A tyrosine, flanked by an isoleucine and lysines from a neighbouring helix, marks one end of a mostly helical site on the target, a DUF5063 domain-containing protein from Bacteroidota. Facing it is a 64-residue minibinder. All structures and binding effects described here are computed predictions, not laboratory measurements.

Target sequence: MKKRDIDEIIYDKNVIEFLTVAVNFCSYLEAEEKLSRSEWIDKMLKILPLMYMKASMLPDTIETFEEPPAPFVREEDYARVAYTISEIMGEEDVYLDVFMDEMKYSERPISATVSENIADIYQDVRNFVSVYQMELTEQMQSAINICTVNFRTYWGQKLVNVLRPLHSIKSREFENEDYDDFLNMEDSWD

Starting binder: MRVDSDEELREVAREFRKFVKLLNELLDDDSFSIEPLSIGDVIFFLLRHGNKYILVRARRRRRR

Modelled complex:
């Protein structure tokens, strides 16, 4: 199999498409204007699965001898994103996680938070975006490798896990709207 | 990514515009765009979101 040139890897169609999705993901999390919970969940339930798909399509990287890029996301940036999500989610932020390795040794599910799970994804994804945003060409292959490894071994599972509580909330909102419509219809008849 | 001609660049740009359009429709958000730029023999894609942007470099294939 012919090895690809470095430029073919760092500007691969799938890398640019992943970057595009990643920029949108980070932008929603960094926005100063808060979306309602329903609007935010709706966007997350669309962008998170798409980001998972594009992350799984990232190309194999060639060996690199350079230091990894310096982290872009600071503790205060992580905390701001986590706090914003915790405020949007409110009491729904905590959920029971059934796919952590700790579950293999426990009779009880382990609690997790949507805010921390998404902030963990944000940290790695935002670091990746920063390499391209600052045009750090010599570090782009390393950034792809780091993001791919972290996706496979770390935040990919967090992404899948968080979809369940978000979907559950959306399902309950649909059911509640039907119940409320039914009550309003009966009141209207009377 | 390497392109050999202006026609290939336009086709690549068309593909990325389709992806961005699909994404904007999916998210009901028109604030994101992608545009190709050519400066000399170096090609870029400008990813815009509101007032922020990312410049993604794509190079022409070098001739010998």

The binder's helix lays Phe16, Phe19, Leu23 and Leu27 along the target from Ile16 to that tyrosine, Tyr28, while its strands and a loop add further contacts. Each variant is made from the parent sequence, meaning the best design so far.

## Variant 1

Q: Is L27V predicted to be a gain-of-affinity replacement?

A: No, predicted affinity is about the same. Leu27, in the binder's helix, rests against target Tyr28, Lys43 and Ile47. The shorter valine stops packing against Lys43 but keeps the other two contacts and the backbone hydrogen bond to Lys43, which may be why it is tolerated. The parent sequence keeps leucine.

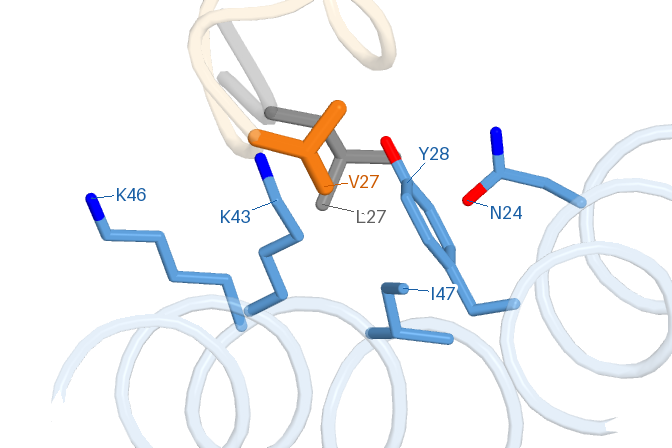
L27V, with the old side chain in gray, the new one in orange, and target residues including Tyr28, Lys43 and Ile47 in blue. Here and below, any dashes link polar atoms that lie close in one sampled model; some don't hold up in repeat predictions, and the text doesn't count them.

## Variant 2

Q: Is the F32L/L47F variant expected to bind less or more avidly than the parent sequence?

A: About equally avidly. In the binder's loop, Phe32 touches target Val23 and Asn24, whereas leucine reaches only Asn24. On the third strand, Leu47 merely grazes target Thr20, whereas the larger phenylalanine lies against Ile16 and Thr20. The effects may offset each other, and neither replacement is kept.

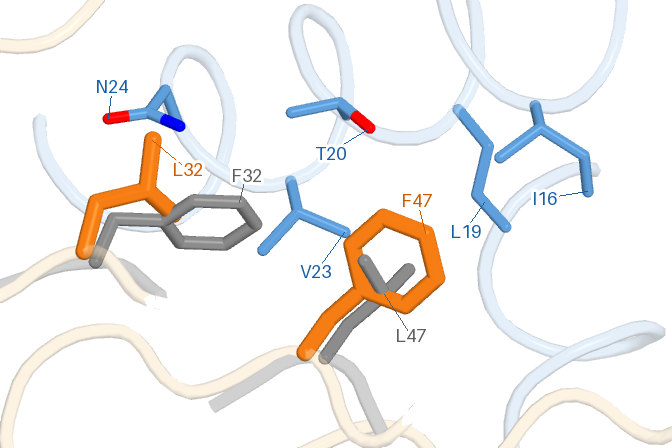
F32L/L47F beside target Ile16, Thr20, Val23 and Asn24.

## Variant 3

Q: Would F19R/L23Y hurt the binder's modelled grip on the target?

A: Yes, it is predicted to weaken binding. In the binder's helix, Phe19 covers target Glu17, Thr20 and Val21, and Leu23 meets target Asn24. The variant cannot be placed reliably, so its contacts are unknown. A charge and a bulkier ring may fit this close-packed face poorly, but neither can be blamed alone. Both are dropped.

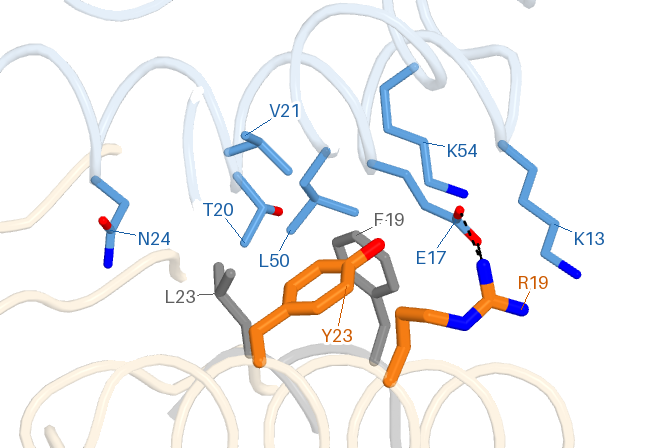
F19R/L23Y with target residues including Glu17, Thr20, Val21 and Asn24.

## Variant 4

Q: Is M1V likely to strengthen binding?

A: No, it is predicted to be neutral. Binder Met1 leans on target Tyr11 and forms a backbone-to-backbone hydrogen bond with Asp7. Valine gives up both and bonds to Tyr11's backbone instead. Such bonds need no particular side chain, which may explain the tolerance. Methionine stays.

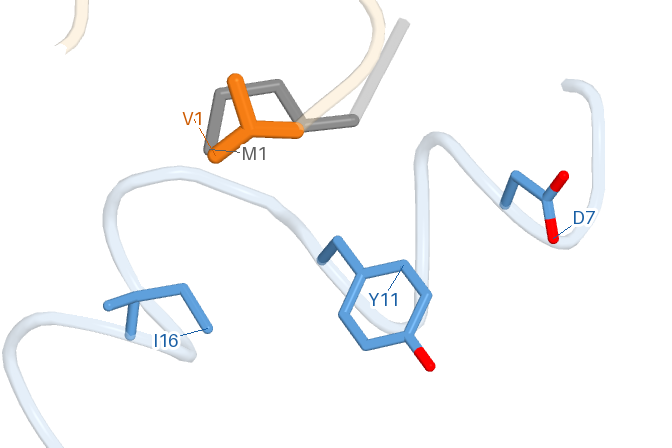
M1V near target Asp7, Tyr11 and Ile16.

## Variant 5

Q: In predicted binding, is R2K/F16T an improvement or a regression over the parent sequence?

A: Neither; it performs on par. Binder Arg2 forms a salt bridge with target Asp7, but lysine finds no lasting partner. In the helix, threonine keeps Phe16's contact with target Ile16 and loses Glu17. New packing by binder Val12 against target Ile16, and by binder Ile54 against target Val23, may compensate. The parent sequence is unchanged.

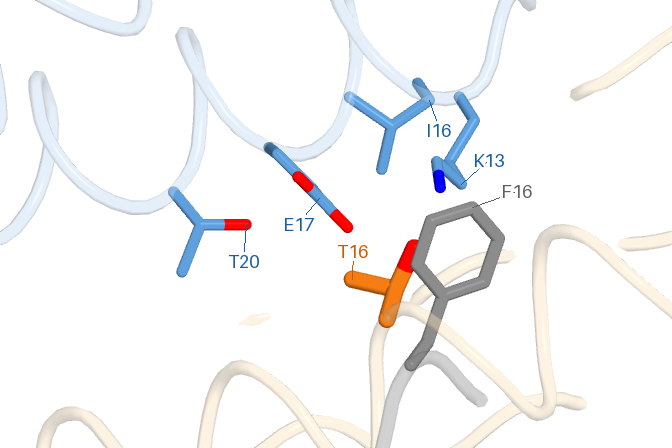
F16T facing target Lys13, Ile16, Glu17 and Thr20.

## Variant 6

Q: Is computed binding better after R57Y, or not?

A: Not better; essentially unchanged. Arg57, on the binder's fourth strand, only brushes target Tyr11, while tyrosine settles against it. Contacts elsewhere are both gained and lost, so the added ring contact seems to bring no net benefit. It is not carried forward.

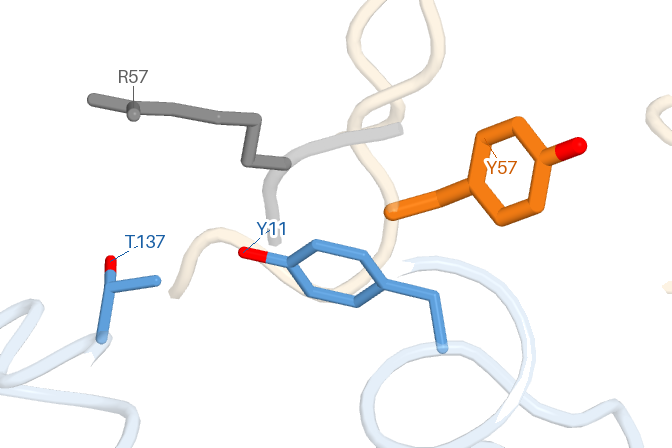
R57Y with target Tyr11 and Thr137.

## Variant 7

Q: Does R2V/L27M bring a predicted gain of affinity?

A: Yes, predicted affinity improves. On the binder's first strand, valine trades Arg2's salt bridge with target Asp7 for packing against Glu8. Met27 keeps leucine's contacts with target Tyr28, Lys43 and Ile47 and adds a backbone hydrogen bond to Tyr28. Binder Arg59 also gains a salt bridge with target Asp5. Flexible methionine may suit the patch around Tyr28, but the credit belongs to the pair, and both enter the parent sequence.

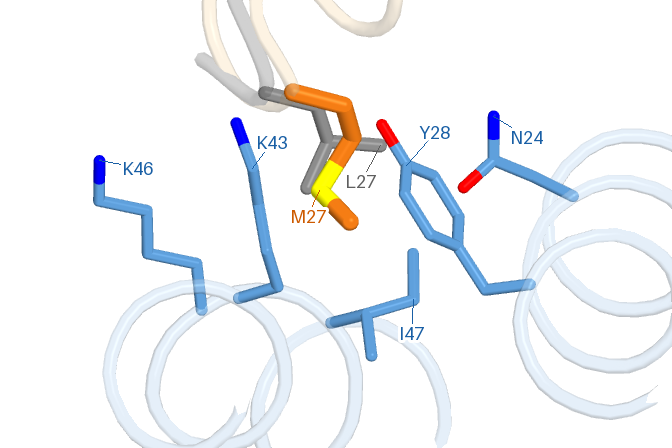
L27M among target Tyr28, Lys43, Lys46 and Ile47.

## Variant 8

Q: Does the L47K variant bind less or more avidly than the parent sequence, as modelled?

A: Far less avidly. Binder Leu47 now sits against target Thr20, and with lysine there, no dependable binding arrangement emerges. A plausible reason is the cost of stripping water from a charge that has no partner. Leucine remains.

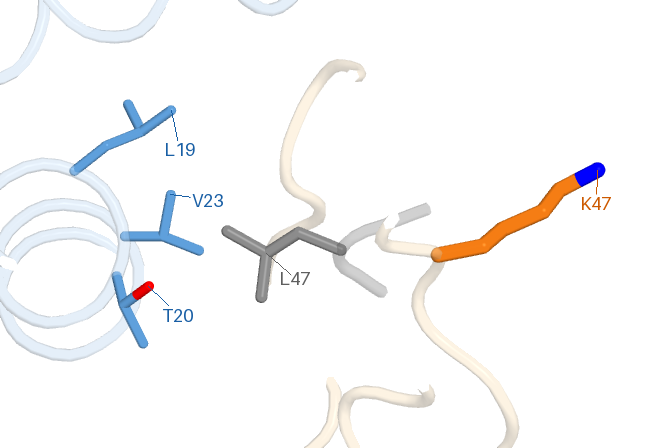
L47K laid onto the earlier design's pose, with target Leu19, Thr20 and Val23.

## Variant 9

Q: Would H49D hurt the binder's predicted grip on the target?

A: No, it is expected to improve it. His49, on the binder's third strand, touches and hydrogen-bonds to target Ser27, while aspartate makes no persistent contact. Ser27 instead hydrogen-bonds with binder Arg48 and meets binder Phe32. Removing the ring may let these neighbours settle, though the contacts do not clearly explain the gain. Asp49 is carried forward.

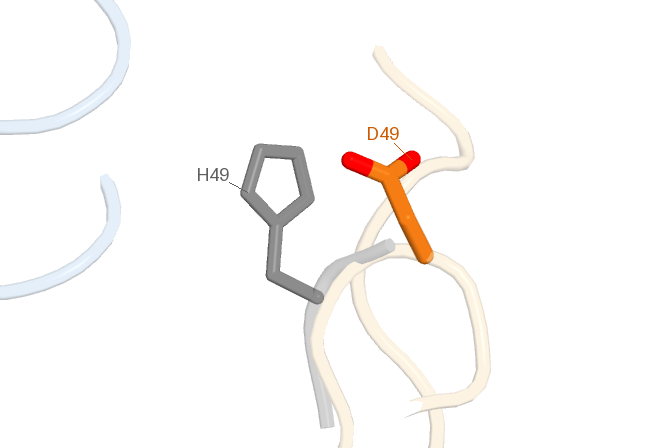
H49D, with the old binder laid onto the new pose and no target residue near enough to draw.

## Variant 10

Q: Is K52I likely to strengthen binding?

A: No, the prediction is that it weakens it. Lys52, on the binder's fourth strand, has no stable target partner, while isoleucine nestles against target Val23, Cys26 and Ser27. However, the binder shifts, and its Phe32 and Arg48 lose hold of Ser27. The new hydrophobic contact apparently comes at the expense of the wider fit. Lysine stays.

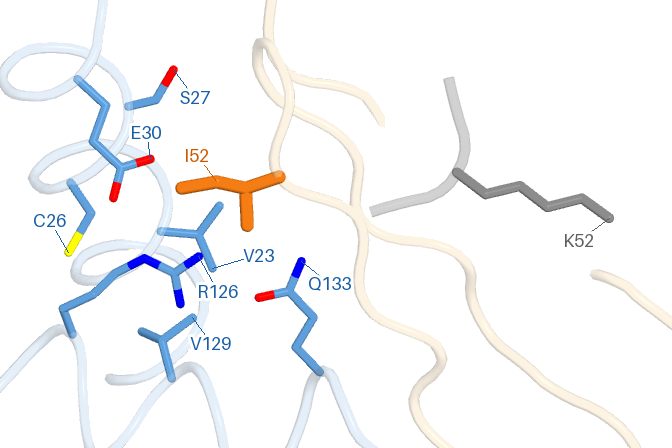
K52I, with the old binder laid onto the new pose, near target Val23, Cys26, Ser27 and Glu30.

## Variant 11

Q: In terms of computed binding, is F16L an improvement or a regression?

A: A regression. Binder Phe16 spans target Ile16 and Thr20 in this parent sequence. Leucine reaches only Ile16, the binder moves, and its Leu23 loses target Val21. Shorter reach may be the cause, although threonine is tolerated here alongside R2K in variant 5, so any need for a ring seems to depend on context. Leucine is not adopted.

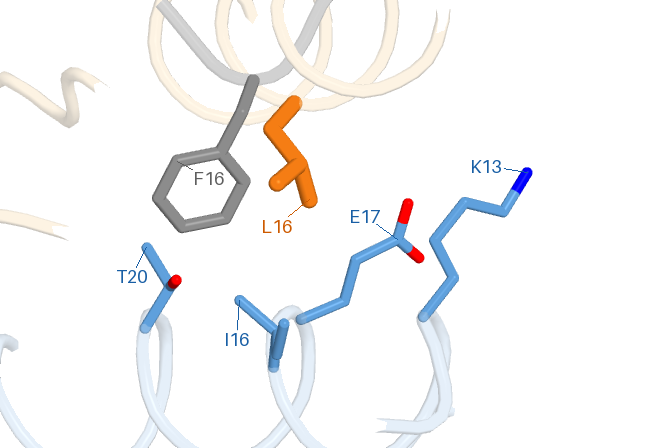
F16L opposite target Lys13, Ile16, Glu17 and Thr20.

## Variant 12

Q: Is predicted binding better after F44Y/R59E, or not?

A: No, it is worse. Phe44, on the binder's third strand, hardly reaches target Ile16, and tyrosine holds no contact. Arg59, on the fourth strand, forms salt bridges with target Asp5 and Asp7; glutamate loses both, and the binder shifts. Placing an acid beside acids is the likelier culprit, though neither replacement is tested alone. Both are discarded.

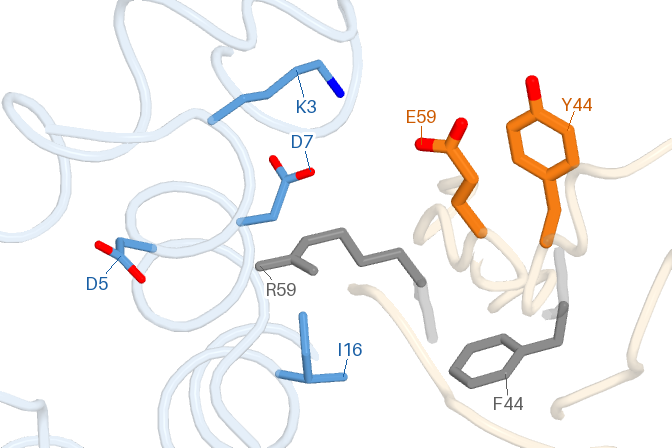
F44Y/R59E with target Lys3, Asp5, Asp7 and Ile16.

## Variant 13

Q: Is F32L by itself a gain-of-affinity replacement in the prediction?

A: Yes, predicted affinity improves greatly. The binder's loop residue Phe32 touches target Val23, Asn24 and Ser27, while leucine lies against Thr20 and Asn24. Hydrogen bonds form from binder Asp29 to target Tyr28 and from binder Leu26's backbone to target Lys46, so the smaller side chain may let this region seat better. In variant 2, either L47F or the earlier parent sequence could account for the lack of benefit. Leu32 is kept.

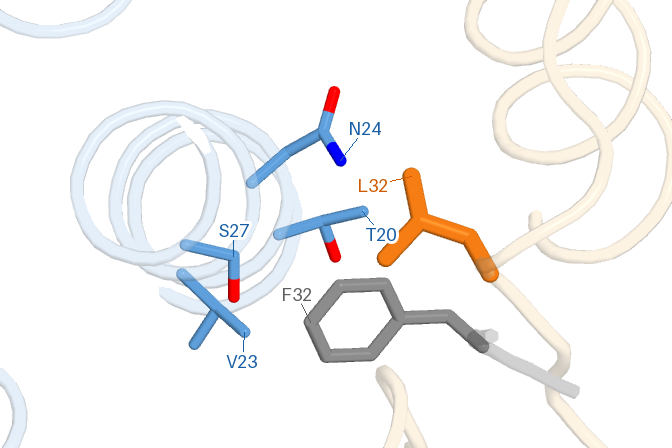
F32L beside target Thr20, Val23, Asn24 and Ser27.

## Variant 14

Q: Should we expect the L26R variant to bind less or more avidly than the parent sequence?

A: Much less avidly, by prediction. Leu26, in the binder's helix, rests on target Lys46 and hydrogen-bonds to it through the backbone. The arginine variant yields no trustworthy complex. Leucine probably suits the lysine's hydrocarbon stem, whereas arginine would bring like charges together. Leucine is retained.

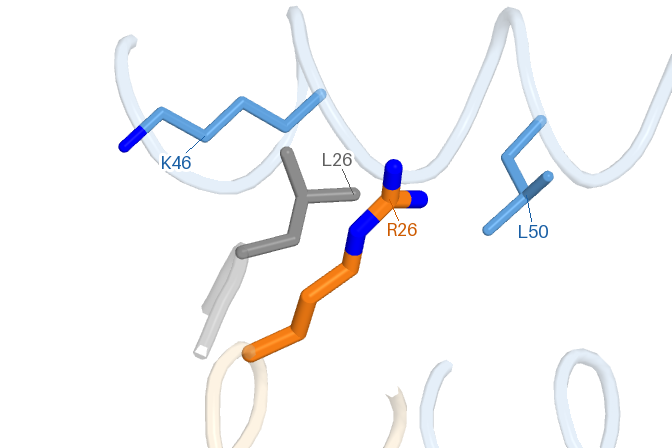
L26R laid onto the earlier design's pose, with target Lys46 and Leu50.

## Variant 15

Q: Would F16Y/R57K hurt the binder's computed grip on the target?

A: No, it is predicted to improve it. Binder Phe16 here touches target Lys13 and Ile16; tyrosine keeps Ile16 and hydrogen-bonds to Thr20, a natural partner for its hydroxyl. Binder Arg57 by now has a salt bridge with target Asp7 and rests on Tyr11. Lysine preserves both and adds packing against Asp7. Either replacement could supply the gain, and both are kept.

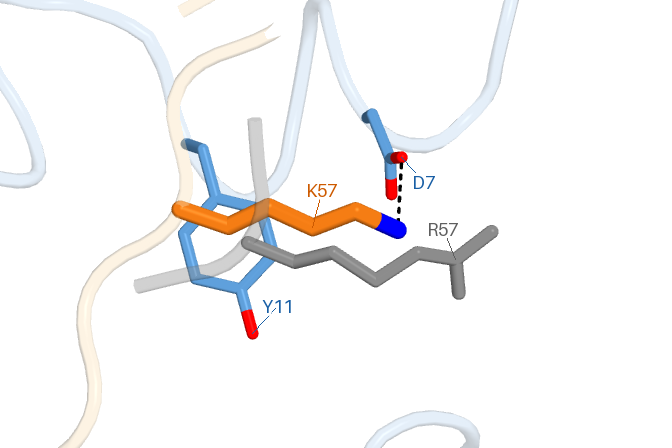
R57K next to target Asp7 and Tyr11.

## The resulting design

The best design is variant 15, which carries R2V/F16Y/L27M/F32L/H49D/R57K and is predicted to bind far better than the starting binder.

Final sequence: MVVDSDEELREVAREYRKFVKLLNELMDDDSLSIEPLSIGDVIFFLLRDGNKYILVKARRRRRR

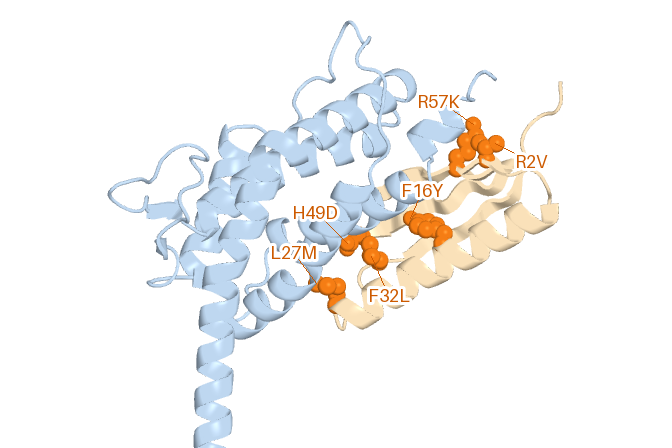
The whole final complex, with the target in pale blue, the binder in pale orange, and side chains that differ from the start as orange spheres.

At the centre of the site, the predictions favor uncharged, hydrophobic side chains: binder Phe19, Leu23 and Leu47 around target Thr20, and Leu26 and Met27 on the patch formed by target Tyr28, Lys43, Lys46 and Ile47. Leucine at binder position 32, against target Asn24, gives the clearest single gain, though it depends on context. At binder position 16, an aromatic ring reaching target Ile16 and Thr20 fares better than leucine.

Around this core, the predictions favor complementary polar groups. Binder Lys57 and Arg59 pair with the target's acidic Asp5 and Asp7 segment, and binder Asp29 hydrogen-bonds to target Tyr28. In the final complex, binder Asp49 hydrogen-bonds to target Asn24 and Ser27, and binder Lys52 pairs with target Glu30.

The binder changes they disfavor are a positive charge at position 26 or 47, the pairs F19R/L23Y and F44Y/R59E, and isoleucine at position 52, which gains local contacts while shifting the whole binder.